# Side-chain swaps in a minibinder against a KTSC domain protein

The target is a KTSC domain-containing protein from Sphingobacterium. Its binding site is rich in aromatic side chains and spans strands, a helix and both ends of the chain.

Target sequence: MMNFNRKFEHTVDGKQILFDVTYDPSTHHFQVLENGQEVGYLLKFDMTQRVWSTEGTVEPALPAEELALLVQKNFGHFV

Starting minibinder, 67 residues: SLEDRYEAPIASDGEWRVFTLSELEEALAEVRRKLEEDPDDYDAFINRLFLSGGYELAIEEMEEAAQ

A model of the two together, with the target as the first chain:
């Protein structure tokens, strides 16, 4: 089983938020939970429009493009 | 260092791999070529995301340490 989950902290407006992100290879979406919440949102890339967006009832702490940069940095790392 | 290593999942293979910087540069070049041929290649797009995030962070850290 592949582990496509990463947890990382990032400061937003002076408050540290724990992001819990899971990539789904079947949809290419990233499920995002903030601060251990049970419900989160999806971060996704529209291959036709070439934009990142979020989908869900929970308001993201960051704009979709900023979330995408954090995801990019945290899914690969030096060991 | 040339021995710096980058761990990233590979979406198309379902595996974690460890790369040297040279291997990472080669992998990124290949992924970019695939995306030029087919901009809707989702595996290549996601692999670029995984591979480039750690590489860019490592370059930024090395540049900051050199200041």
């Amino acid at each position: 089983m592949m582990n496509f989950n990463r947890k990382f902290e990032h400061t937003v407006d002076g408050k540290q938020i724990l992001f819990d992100v899971t990539y789904d290879p079947s949809t290419h979406h990233f499920q995002v939970l903030e601060n251990g919440q049970e419900v989160g949102y999806l971060l996704k890339f529209d291959m036709t429009q070439r934009v990142w967006s979020t989908e869900g009832t929970v308001e993201p702490a960051l704009p979709a493009e900023e979330l995408a940069l954090l995801v990019q940095k945290n899914f690969g790392h030096f060991v | 260092s040339l021995e710096d290593r980058y761990e990233a999942p590979i979406a198309s293979d379902g595996e974690w791999r460890v790369f040297t910087l040279s291997e990472l540069e080669e992998a990124l070049a290949e992924v970019r070529r695939k995306l030029e041929e087919d901009p809707d290649d989702y595996d290549a797009f996601i692999n670029r995301l995984f591979l480039s995030g750690g590489y860019e962070l490592a370059i930024e850290e090395m540049e900051e340490a050199a200041q």

All structures and outcomes here come from computation, not from binding experiments. Each candidate carries one or more swaps in the binder and is compared with the template, the best design so far. Swaps carry forward only when a candidate comes out ahead.

## Pro39→Asn

What happens when a proline in a binder loop becomes asparagine?

Result: A predicted loss. Pro39 only grazes the target's Met47 and Arg50, yet the candidate cannot be placed confidently on the target. Such light contacts explain little, though proline's rigidity may help shape the loop.

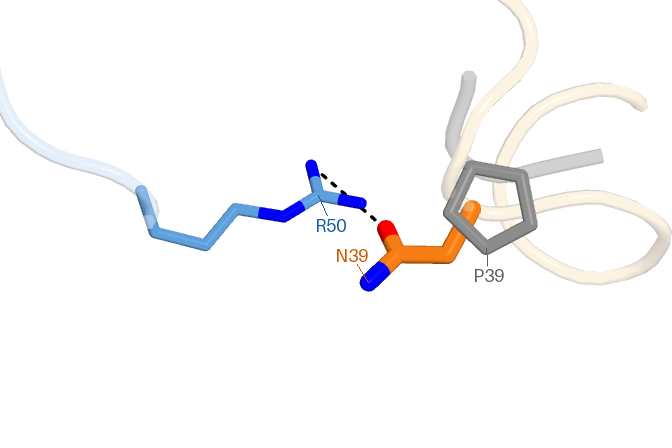
Pro39→Asn near target Arg50, with the old side chain in gray, the new one in orange and the target in blue. Dashes in these pictures mark polar contacts in a single prediction; some don't hold up in repeat predictions, and the text doesn't count them.

## Tyr6→Gln

Can glutamine stand in for tyrosine on the binder's first strand?

Result: The candidate comes out behind in the prediction. Tyr6 rests against Gly76, His77 and Phe78 in the target's tail, and with glutamine no reliable complex emerges. The broad ring probably offers packing that a flexible amide cannot.

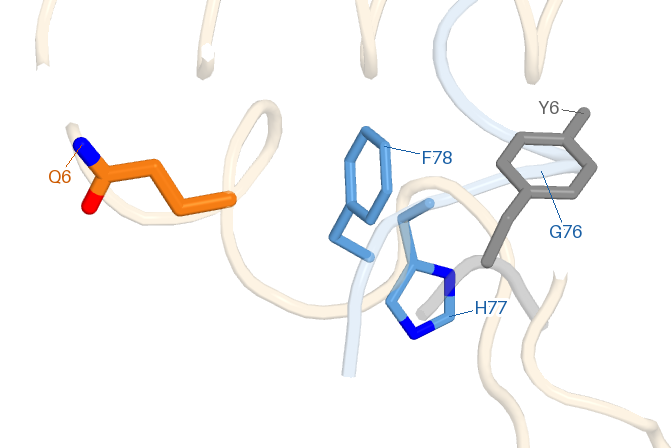
Tyr6→Gln, overlaid on the template's pose, with target Gly76, His77 and Phe78.

## Tyr6→Asp/Glu7→Asp

How do two neighboring aspartates fare on that strand?

Result: The pair is expected to reduce affinity. In the template, Tyr6 lies along the target's tail, while Glu7 hydrogen-bonds to target His77 and touches Val79. The candidate's placement is uncertain. Aspartate is short and poorly suited to strands, so either swap could be responsible.

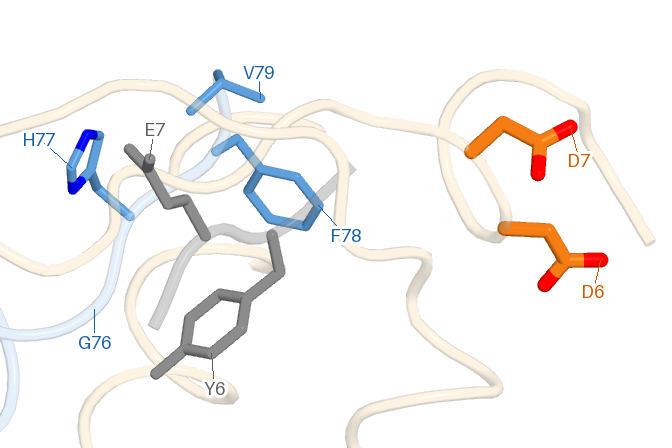
Tyr6→Asp/Glu7→Asp, overlaid on the template's pose, with target Gly76 through Val79.

## Ile46→His

Does histidine suit position 46, on the binder's second helix?

Result: It is predicted to be harmful. Ile46 nestles against the target's Tyr23, His28 and Phe30, whereas the histidine version finds no dependable fit. A polar ring may be a poor match for this largely nonpolar patch.

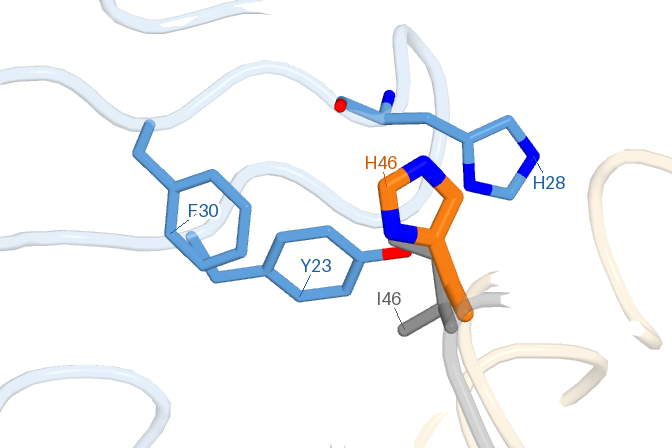
Ile46→His beside target Tyr23, His28 and Phe30.

## Asp41→Ser/Gly53→Ala

What if a loop loses a charge while the second helix gains a methyl group?

Result: The prediction puts this candidate behind. Asp41 brushes target Met47, and Gly53 skims target Gln72, Lys73 and Gly76. With both swapped, the binding arrangement is unresolved. Alanine might crowd the target, but the contacts single out neither swap.

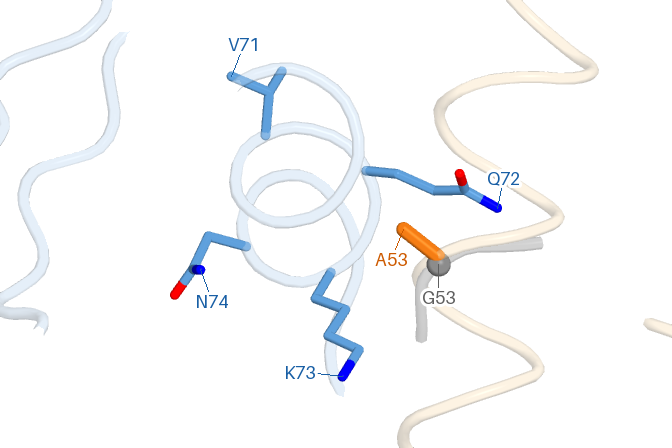
Gly53→Ala, overlaid on the template's pose, with target Val71 through Asn74.

## Glu7→Phe

How does an aromatic ring do in place of the first strand's glutamate?

Result: Affinity is expected to fall. Glu7 pairs backbone to backbone with target His77 and makes a further hydrogen bond to it. Phenylalanine yields no trustworthy complex, perhaps because its side chain cannot supply that polar interaction.

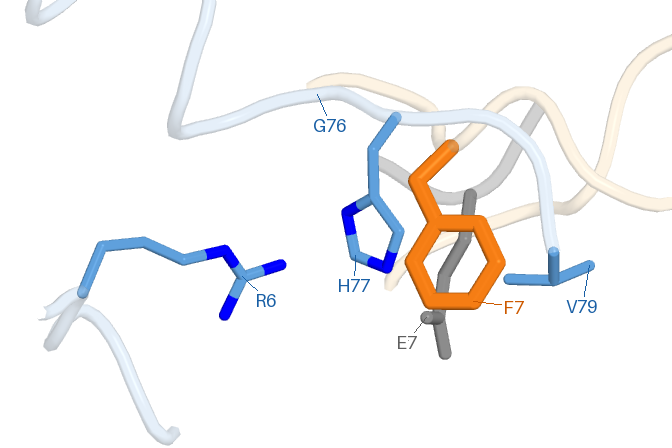
Glu7→Phe, overlaid on the template's pose, with target Arg6, Gly76, His77 and Val79.

## Ile46→Leu

Does it matter where the side chain at helix position 46 branches?

Result: Yes, leucine brings a predicted loss. Isoleucine's fit against target Tyr23, His28 and Phe30 gives way to an uncertain placement. The two side chains are alike in size and greasiness, which suggests that shape matters here.

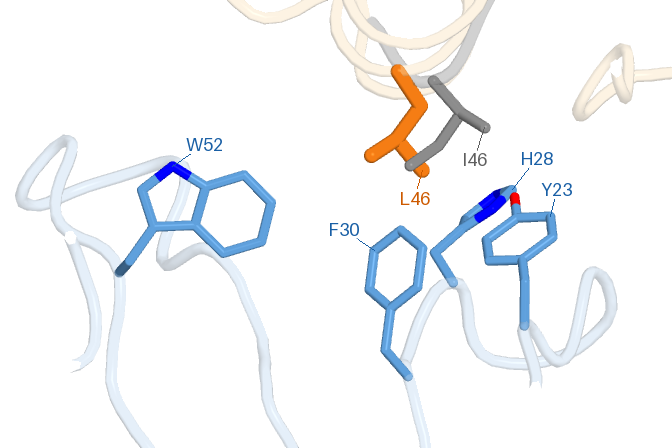
Ile46→Leu among target Tyr23, His28, Phe30 and Trp52.

## Glu7→His

Can histidine, which also forms hydrogen bonds, take over at strand position 7?

Result: This swap is predicted to be harmful. Glutamate's contacts with target His77 and Val79 have no reliable counterpart in the candidate. Since phenylalanine also falls behind, the site may prefer glutamate's flexible, negatively charged side chain to a ring.

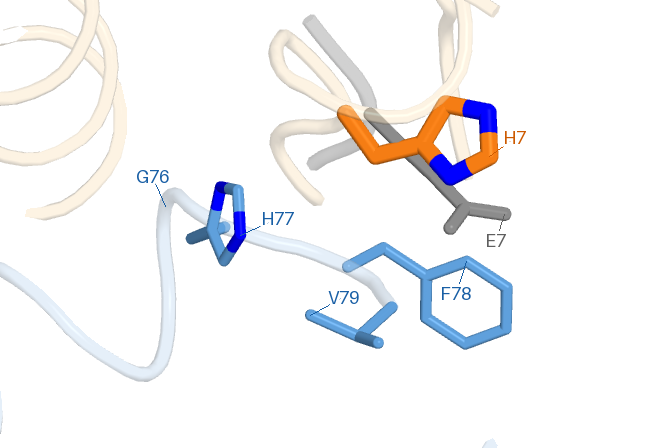
Glu7→His alongside target Gly76, His77, Phe78 and Val79.

## Glu15→Arg/Val18→Ala

What follows from reversing a charge and trimming a side chain on the binder's second strand?

Result: A predicted loss. Glu15 lightly touches target Met2, as Val18 does target Val79, which hardly explains why the candidate lacks a clear binding mode. The altered charge or the removal of a strand-favoring valine could contribute.

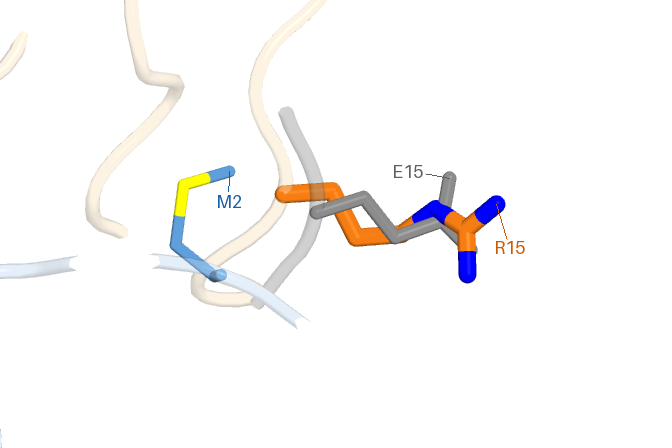
Glu15→Arg near target Met2.

## Glu7→Asp/Leu49→Val

What if strand position 7 and helix position 49 each keep their chemistry but lose a carbon?

Result: The shortened pair comes out behind in the prediction. Glu7 reaches target His77, and Leu49 sits against target Phe30, Trp52 and Gln72. The candidate cannot be positioned reliably. Either shorter side chain may fail to reach its partners.

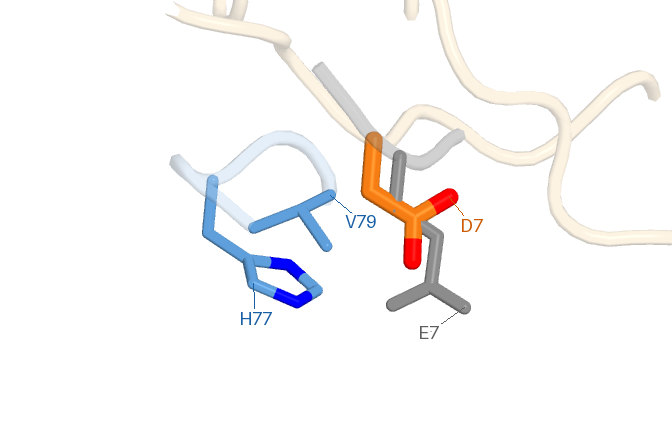
Glu7→Asp beside target His77 and Val79.

## Phe50→Ile/Ala58→Val

How does the second helix take two side chains that branch near the backbone?

Result: They are expected to reduce affinity. Phe50 joins the target's Tyr23, Phe30 and Phe75 in an aromatic cluster, and Ala58 meets target Phe78. No convincing complex remains after the swaps. Losing the ring could matter, as could the helical strain of such branching.

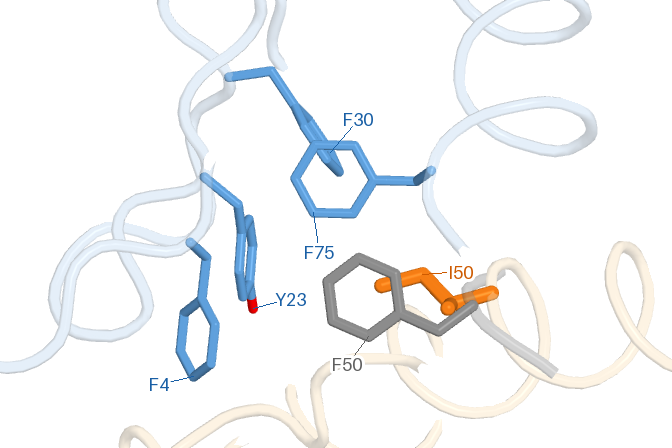
Phe50→Ile among target Phe4, Tyr23, Phe30 and Phe75.

## Gly14→Pro/Asp41→Glu

What do a proline in the second strand and a longer acid in a loop do together?

Result: The combination is predicted to be harmful. Gly14 and Asp41 make only glancing contact with target Met2 and Met47, respectively, so the contacts do not explain the candidate's doubtful placement. Proline may forbid a backbone shape that glycine allows.

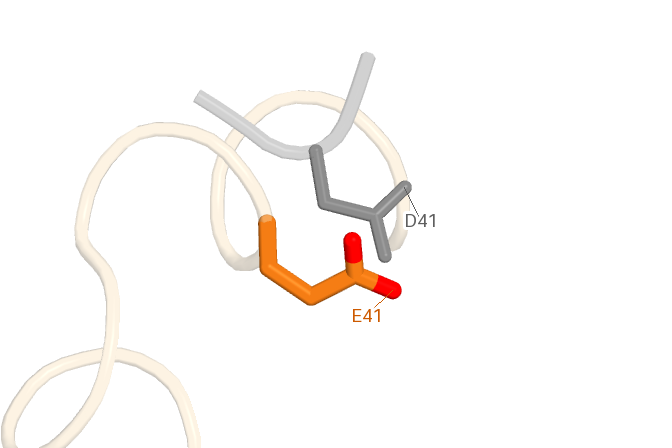
Asp41→Glu, overlaid on the template's pose, with no target residue near enough to draw.

## Phe50→Gln/Gly54→Phe

Can the second helix's ring at position 50 move one turn along, leaving glutamine in its place?

Result: The move is a predicted loss. Phe50 presses against target Tyr23, Phe30 and Phe75, while Gly54 scarcely reaches target Phe78. The new contacts cannot be assigned with confidence. Both candidates lacking Phe50 fall behind, hinting that its ring matters, although each carries a second swap.

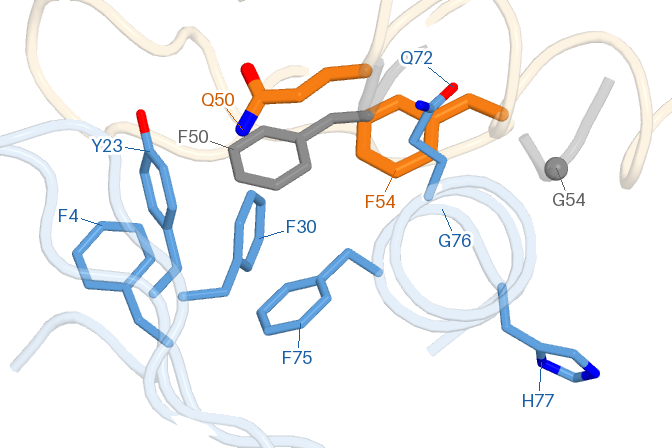
Phe50→Gln/Gly54→Phe with target residues including Tyr23, Phe30, Phe75 and His77.

## Leu49→Phe

What happens when helix position 49 grows from leucine to phenylalanine?

Result: A predicted gain, and this candidate becomes the template. Phe49 keeps leucine's contacts with target Phe30, Trp52 and Gln72, extends to Ala68 and Val71, and adds a backbone hydrogen bond to Gln72. The larger ring appears to fill the space between the target's strands and helix more completely.

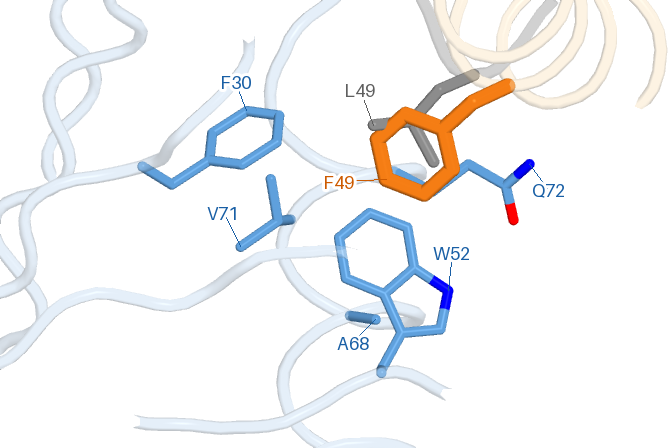
Leu49→Phe among target Phe30, Trp52, Ala68, Val71 and Gln72.

## Asp4→Thr/Ser52→Val

How do threonine just before the first strand and valine in the second helix fare?

Result: The pair is expected to enhance affinity, and both swaps carry forward. Asp4 has no lasting target contact, but Thr4 leans on target Phe78. Val52 sits against target Gln72, which Ser52 only brushes in the outgoing template. Elsewhere, binder Ala11 gains contact with target Tyr23, and binder Trp16 and Leu57 with target His77. Added nonpolar surface may seat the binder more snugly, though neither swap can be credited alone.

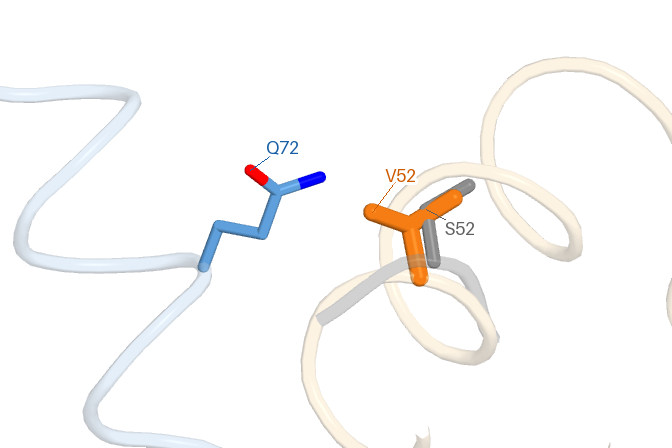
Ser52→Val beside target Gln72.

## Phe45→Tyr

Does adding a hydroxyl to the binder's Phe45, in the second helix, change anything?

Result: It is predicted to be harmless but no better, so the template keeps phenylalanine. Either ring lies against the target's own Phe45 and Met47, suggesting that the hydroxyl adds little. Binder Trp16 loses contact with target His77 at no evident net cost.

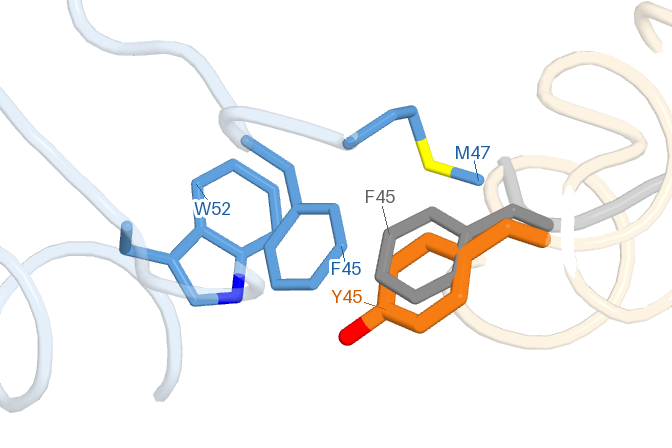
Binder Phe45→Tyr against target Phe45, Met47 and Trp52.

## Ala8→Val/Pro9→Val

What do two consecutive valines do in the first strand?

Result: This candidate comes out ahead in the prediction and becomes the template. Pro9 touches only target Phe4, whereas Val9 also reaches Tyr23 and Phe75. Position 8 makes no steady target contact before or after. The new packing points to Val9, but valine favors strands, so Val8 may help indirectly.

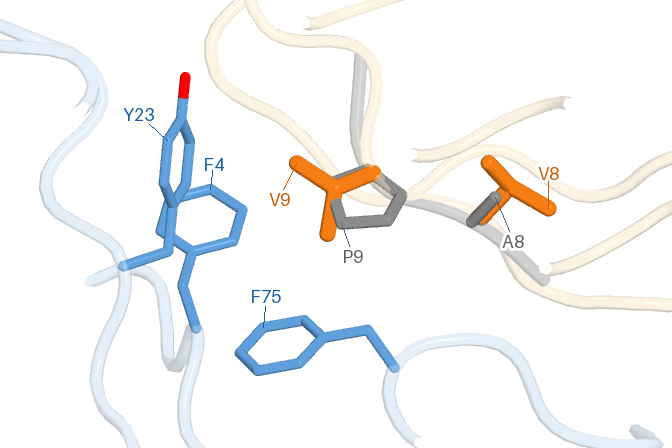
Ala8→Val/Pro9→Val near target Phe4, Tyr23 and Phe75.

## Ile46→Met

How does an unbranched methionine do at helix position 46?

Result: It is predicted to be helpful and joins the template. In the outgoing template, Ile46 contacts target Tyr23 and His28. Met46 keeps both and adds Phe30 and Trp52. A long, flexible, nonpolar chain may thread among these rings better than histidine or leucine, although those were tried in the starting design.

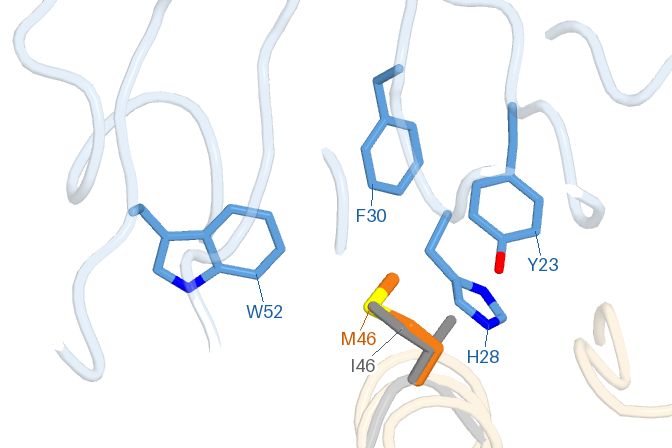
Ile46→Met among target Tyr23, His28, Phe30 and Trp52.

## Trp16→Leu

Can leucine replace the bulky tryptophan on the second strand?

Result: The prediction is about level, so Trp16 stays. Tryptophan covers target Phe4, Arg6, Phe75 and His77, while leucine meets Asn3 and Phe4. Binder Met46 also loses contact with target Tyr23, but a new salt bridge from binder Glu7 to target Arg6 may offset the lost packing.

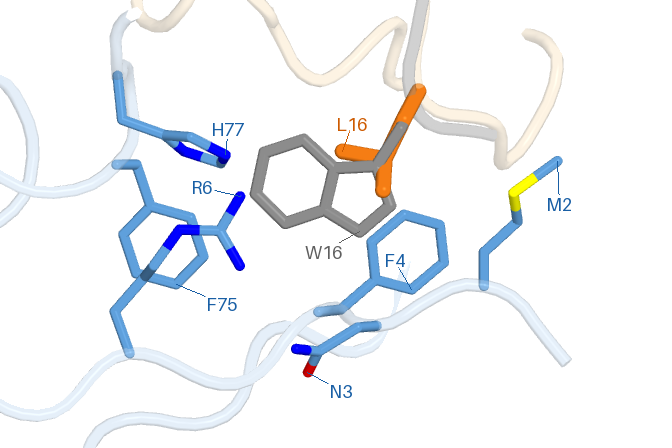
Trp16→Leu with target Met2, Asn3, Phe4, Arg6, Phe75 and His77.

## The resulting design

The best design is Asp4→Thr/Ala8→Val/Pro9→Val/Ile46→Met/Leu49→Phe/Ser52→Val. It comes out far ahead of the start in the prediction, with a confidently modelled interface.

Final sequence: SLETRYEVVIASDGEWRVFTLSELEEALAEVRRKLEEDPDDYDAFMNRFFLVGGYELAIEEMEEAAQ

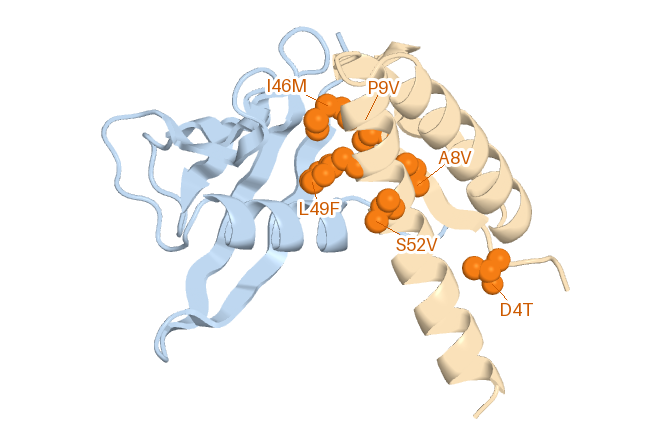
The final complex, with the target in pale blue, the binder in pale orange and the changed side chains as orange spheres.

## What this target wants from a binder

The predictions favor a helix that sets large nonpolar side chains into the target's aromatic surface. On the binder, that means flexible methionine at 46 and phenylalanine at 49 and probably 50, together covering target Tyr23, Phe30, Trp52 and Phe75. Binder Tyr42 and either phenylalanine or tyrosine at 45 cover target Phe45 and Met47. Nearby, binder Asp40 forms a modelled salt bridge with target Arg50, and binder Asp43 a hydrogen bond with target His28, though neither was varied.

They also favor a strand paired with the target's tail, carrying tyrosine at 6 against target Phe78 and glutamate at 7 against target His77. Small branched residues at binder positions 4, 8, 9 and 52 help in the pairs tested, and position 16 accepts tryptophan or leucine.

Judging from swaps in the starting design, the predictions disfavor glutamine at 6, rings at 7, histidine or leucine at 46, and pairs that shorten Glu7 or remove Phe50. Even a lightly contacting residue such as the binder's Pro39 can be costly to replace.